Side-chain substitutions in a minibinder against an NADPH-dependent F420 reductase

The starting design is a 65-residue minibinder with two helices and a connecting loop, all set against the NADPH-dependent F420 reductase of Candidatus Hadarchaeia. The structures and binding effects here are computed predictions, not experimental findings.

Target: MIAILGGTGDMGQGLALRWAMAGEKVIIGSRSKEKAEKIAQELSLRIGKPILGDTNLEATRSADFIVMSVPFEGCEKILEEVAPALSMDKIMLSAMVPLKVTDGLLACYSPPAGSAAETVAKLVGNRVRVCSALQTIGAQELQRIDRPIEGDTVVCGDDAQARRQTISYVEKIANLRAIDGGRLCNSRLVEPVTALLIKLTGRYKVPAVGIKFIGLNGSK

Starting design: SEETPFEKFIRDLKLLPIKYKNIFGFHDFSEKVKKDLIKQMKKDLERIKRNYKKQLNGEPEEDDD

Co-folded model of the target and the binder:
């Protein structure tokens, strides 16, 4: 089962739709069980597939693959809430990007641990295996379920088995290609790309901008 | 065929909401970042107004950020 923590936002709803359409069992987590259940029911009706909703803690207990796609600055509270349900047989995926606006400029910043993904790893310690991916995929494109997602996402993580499992989950989303990015610290290189893509969607006035790596032939 | 200063002004005004719709559609921002982006949209509007006046006066335009 895949849990999407704080999954009532645009990114979380898009991921829930895509994985449920691919045949995965999905549960949306929220602070409000009632809100999570309502949104999960609406998404289920839209695609004719079951999607569950619960609190973040219960969603985490139910899942082997746990996705963090909330605004980065809110992640610590959610991690504290779900800490009792973490275990080393689970994988936590960071799809978060540390973003701020300074002097009118939207940019990715470097938190003390180096990246959003590394911040998650520091906060959870050895209680769960941490990977990062999906930072460069637009929420609106995920929700356009009448078309496949085209593009690449780089998967980083320190546990090789967790990276391979994460690649498997990511590639269940139609036409999305996962690239093995190696160690979790390489998230420092990937997260800033999201800030560039956001700026390009604005500059070119298009709903979607993605990346593809020329010269890579399949996942590793 | 170059557009007139007024035609460019109207086009820039029509494109401004599209720019920010696409930015907001890409990512789930914190409330603080959303507020800061709305402030930036207001600054973009003022720049569009200034550029219209500059173009009427034959002055060079300001670039977007």

The binder's first helix runs past target G202 and K205 and ends at F26, which nestles between target residues 136–138 and L197, I198 and T201. In the binder's loop, H27 and F29 touch target L99 and I198, while D28 hydrogen-bonds to the backbone of target D10 and M11. The second helix leans on target V101 and G104, and the acidic tail reaches target R203. Each variant is made from the best design so far, the parent sequence.

1. L15→E/D64→N, compared with the parent sequence, is predicted to leave affinity about the same. Binder E15 stays against target K205 and adds a salt bridge to it, while N64 gives up the bridge to target R203. The two effects may cancel, and neither substitution is kept.

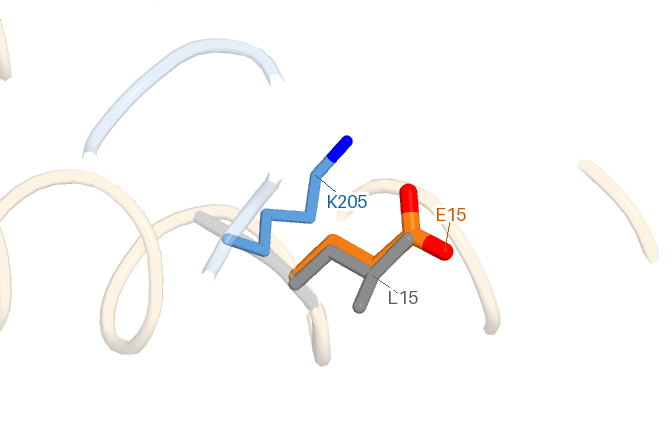
L15→E beside target K205, with the old side chain gray, the new one orange and the target blue. Throughout, dashed lines are the polar contacts of just the one model drawn; the description keeps to bonds found in a majority of the models.

2. By the model's reckoning, V33→P binds about as well as the parent sequence, which stays. Both side chains only graze the target strand around L99 and V101. New contacts from binder D28 to target P71 and binder S30 to target E73 bring no evident benefit.

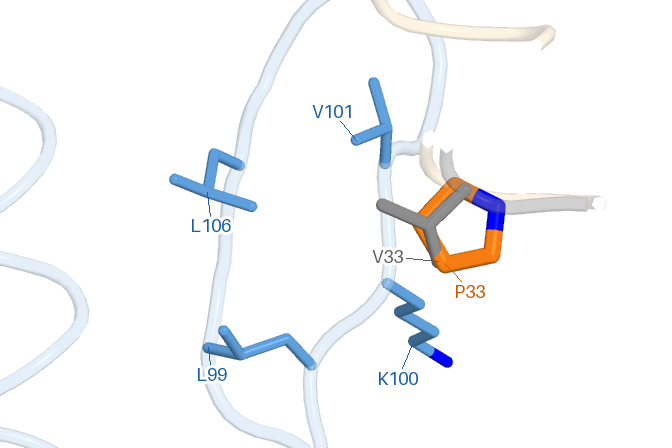
V33→P with target L99, K100, V101 and L106.

3. Q40→L outperforms the parent sequence in the prediction and is carried forward. Glutamine touches only target G104, whereas leucine also reaches V101, and binder D28 picks up target P71. A nonpolar side chain plausibly makes a better neighbor for that valine.

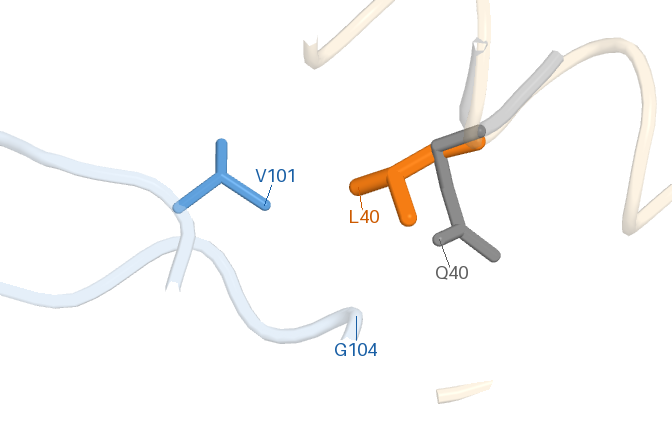
Q40→L with target V101 and G104.

4. The short version for V33→I/L37→Y/D63→E: much worse predicted binding, so it is dropped. Binder I33 settles against target L99 and E63 keeps a salt bridge to target R203, but Y37 loses leucine's contacts with target V101 and L106. That lost packing may contribute, though no substitution is tested alone.

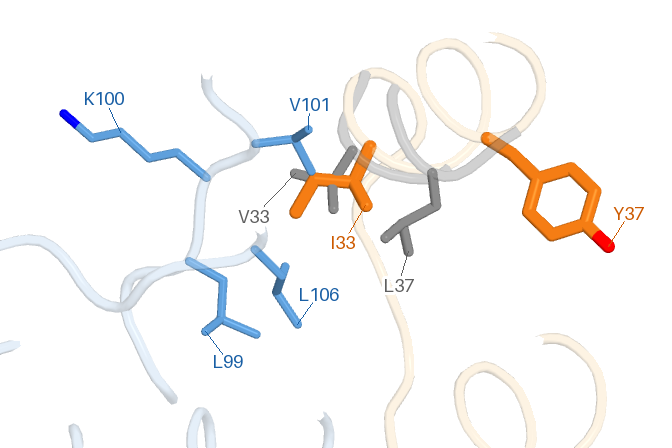
V33→I/L37→Y with target L99, K100, V101 and L106.

5. I18→Q/N22→M/S30→K is expected to roughly preserve affinity, and the parent sequence stays. Binder M22 trades a hydrogen bond to the backbone of target V206 for wider packing that takes in K205 and P207. Binder Q18 still touches target K205, and K30 meets target P71 as binder D28 leaves it. It looks like an even exchange.

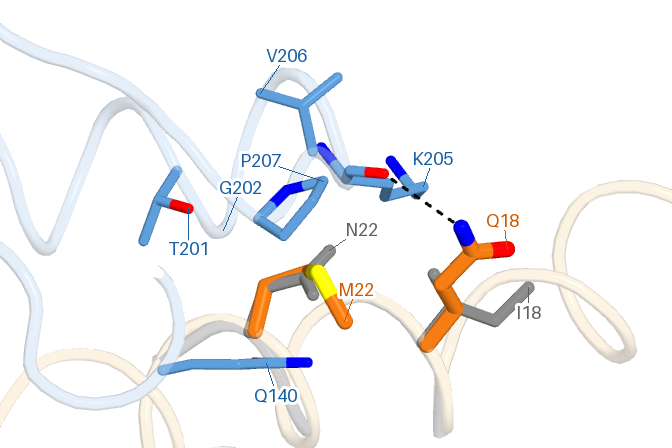
N22→M/I18→Q with target residues including T201, K205, V206 and P207.

6. As modelled, G25→A/F26→Q/D28→N is a weaker binder than the parent sequence and is set aside. Of the target residues that surround the phenyl ring, binder Q26 retains only I198 and T201. Binder N28 bonds to the target backbone at S69 instead of D10 and M11. Losing either the ring or the carboxylate could account for the result.

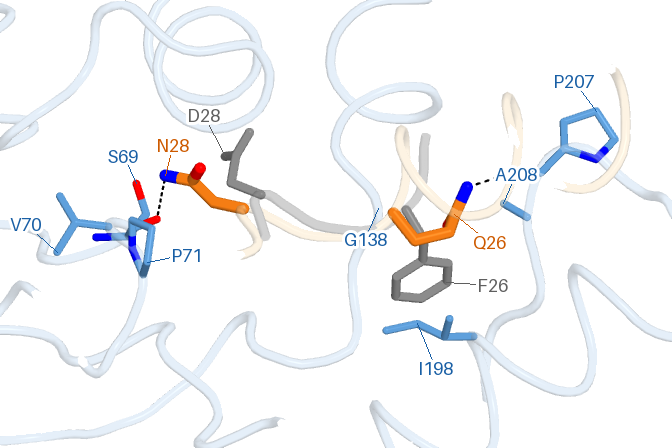
F26→Q/D28→N with target residues including S69, P71, I198 and P207.

7. H27→Y/D28→R/L40→T falls short of the parent sequence in the prediction and is not kept. Binder Y27 retains histidine's packing and adds a hydrogen bond to the backbone of target V97. However, R28 leaves target D10 and M11 for the backbone of G6, and the shorter T40 scarcely reaches target V101 and G104. Either loss could outweigh the new bonds.

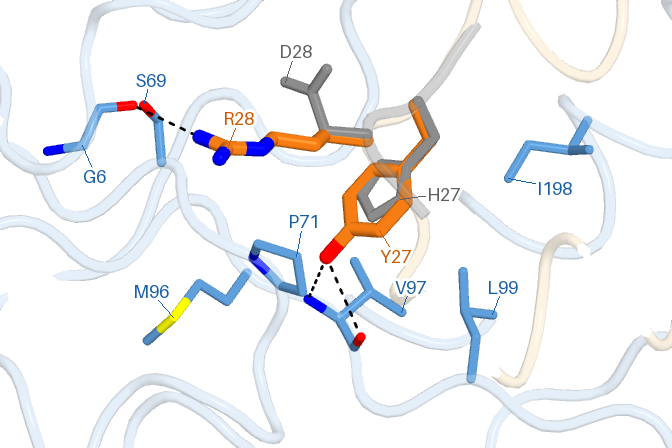
D28→R/H27→Y with target residues including G6, P71, V97 and L99.

8. For K19→Q/D28→I, expect worse binding, so the parent sequence stands. Binder Q19 keeps target G202 but loses K205. Binder I28 rests against target D10, M11 and P71, yet its side chain cannot hydrogen-bond. Backbone NH groups are good partners for a carboxylate, which may be why aspartate suits this spot despite the like charge on target D10.

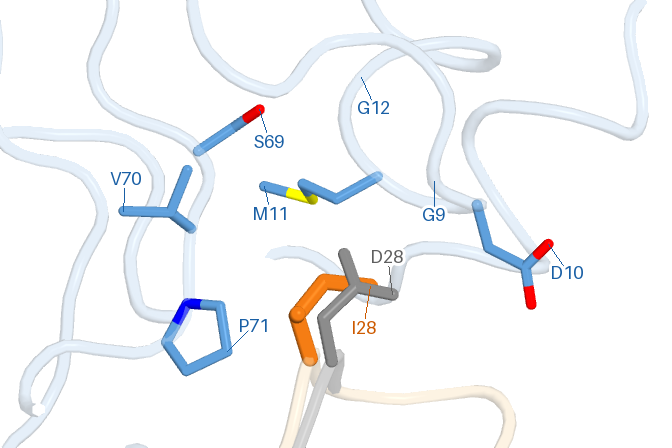
D28→I with target residues 9–12 and 69–71.

9. F26→W, compared with the parent sequence, is predicted to reduce affinity sharply and is not kept. Phenylalanine fits between target residues 136–138 and the helix bearing I198, but the tryptophan variant cannot be placed reliably. There are therefore no trustworthy new contacts to explain the drop.

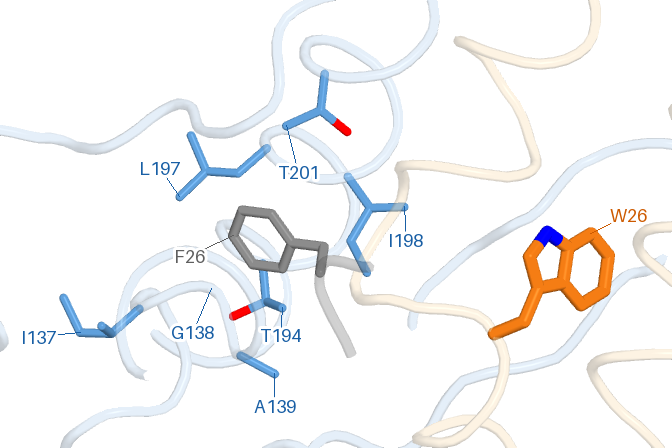
F26→W laid onto the earlier design's pose, with target residues including I137, L197, I198 and T201.

10. By the model's reckoning, F26→W/H27→M/Q55→N is a stronger binder, and it becomes the parent sequence. Binder W26 keeps phenylalanine's contacts and adds a hydrogen bond to target T201. Binder M27 holds target L99 but releases V97 and I198, and position 55 has no lasting target contact before or after. Since tryptophan alone fares so poorly, its effect depends on its companions. Perhaps a flexible methionine next door makes room for the larger ring, but that is not isolated.

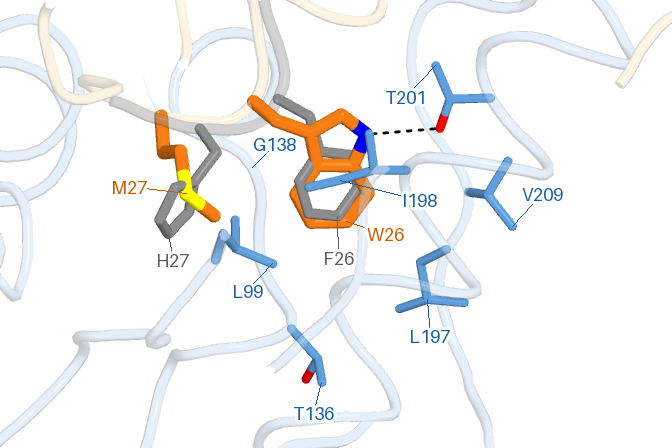
F26→W/H27→M with target residues including L99, T136, I198 and T201.

11. I23→E/L37→Y underperforms the parent sequence in the model and is dropped. Binder E23 touches target I198 and G202 just as isoleucine does, but puts a charge on a nonpolar surface, probably at a desolvation cost. Binder Y37 actually gains packing against target V101 and L106, while D64 loses its links to target R203 and K205, so the blame cannot be assigned cleanly.

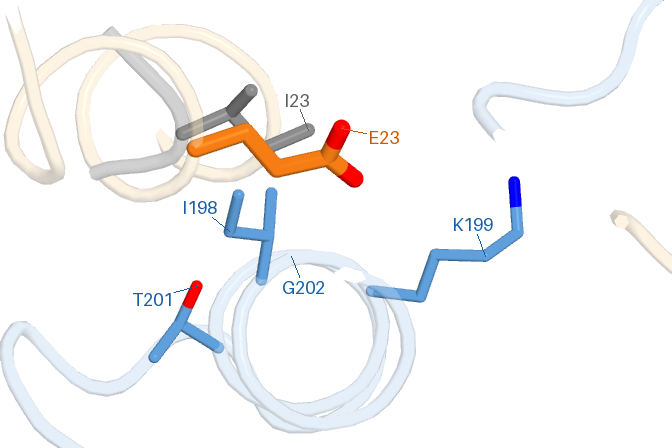
I23→E with target I198, K199, T201 and G202.

12. The short version for W26→Y: no real change in predicted binding, so tryptophan stays. Tyrosine fills much of the same pocket and hydrogen-bonds to the backbone of target T136 in place of the bond to T201. With binder M27 alongside, either ring appears to serve.

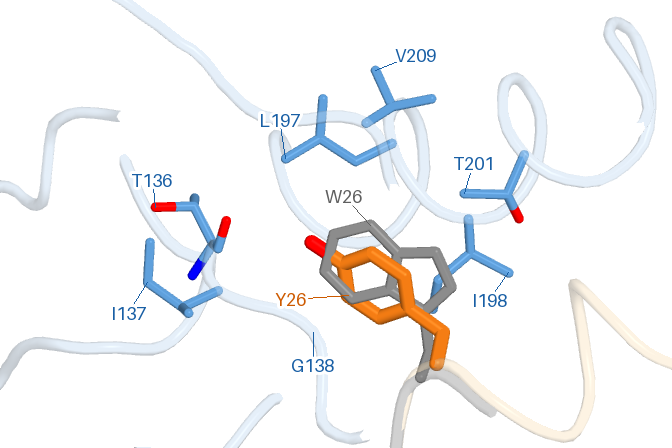
W26→Y with target residues including T136, I137, I198 and T201.

13. Y20→W/K32→Q is predicted to enhance affinity over the parent sequence, and both substitutions are carried forward. Neither position is in consistent contact with the target, before or after. Elsewhere, binder M27 gains target V97, I23 loses target I198, and G25 loses a backbone bond to target A139. These shifts do not explain the gain.

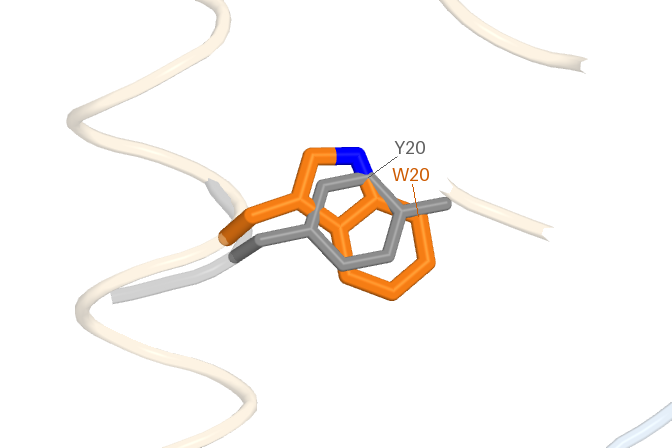
Y20→W, with no target residue close enough to be drawn.

14. As modelled, L15→R/D28→I is a far weaker binder than the parent sequence and is discarded. Binder R15 still touches target K205 but sets one positive charge beside another. Binder I28 forfeits the bonds to target D10 and M11 and only brushes P71. Repulsion and lost hydrogen bonds may well add up.

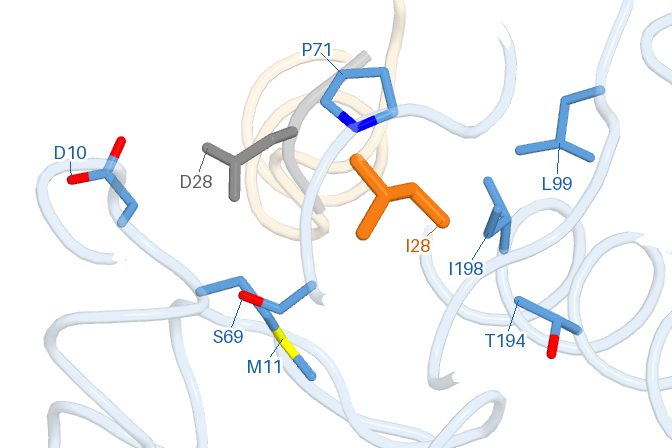
D28→I with target residues including D10, M11, S69 and P71.

15. L15→V/D63→E trails the parent sequence in predicted binding and is not kept. Binder V15 maintains contact with target K205, but E63 loses the salt bridge to target R203, and binder D64 loses its backbone hydrogen bond to that arginine. A loosened tail is a possible cause, although E63 keeps its bridge in variant 4, so glutamate can make that contact.

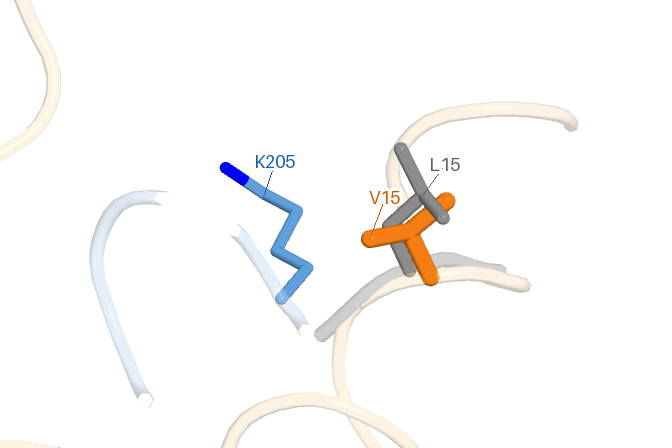
L15→V with target K205.

The best design overall is variant 13, which carries Y20→W/F26→W/H27→M/K32→Q/Q40→L/Q55→N. It is predicted to bind far better than the start, with a confidently modelled interface.

Final design: SEETPFEKFIRDLKLLPIKWKNIFGWMDFSEQVKKDLIKLMKKDLERIKRNYKKNLNGEPEEDDD

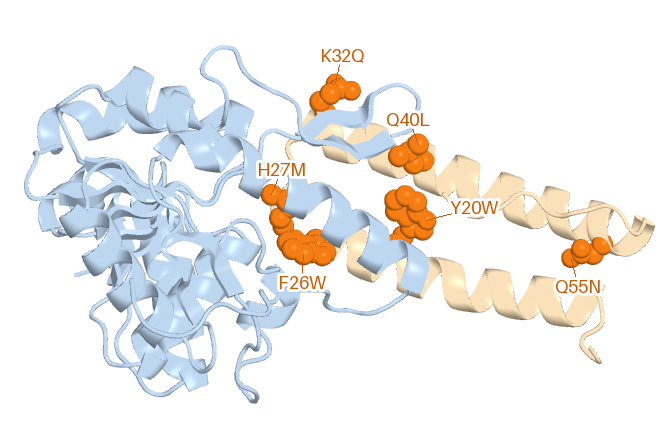
The whole final complex, with the target pale blue, the binder pale orange and side chains that differ from the start as orange spheres.

For this target, the predictions favor an aromatic ring at binder position 26, filling the pocket between target residues 136–138 and the I198 helix. Tryptophan or tyrosine works in a binder carrying M27 and N55, whereas tryptophan introduced alone does not. They also favor aspartate at binder 28, bonded to the backbone of target D10 and M11: every variant replacing it fares worse, though each has other substitutions too. Leucine suits binder 40 near target G104, and the binder's W20/Q32 pair helps for reasons the contacts leave open.

On the less direct evidence of combined substitutions, the predictions favor keeping binder L15, I23 and L37, along with an acidic tail that reaches target R203 and K205. The things to avoid are a positive charge beside target K205, a carboxylate against target I198, tyrosine at binder 37, and glutamine in place of the ring at binder 26.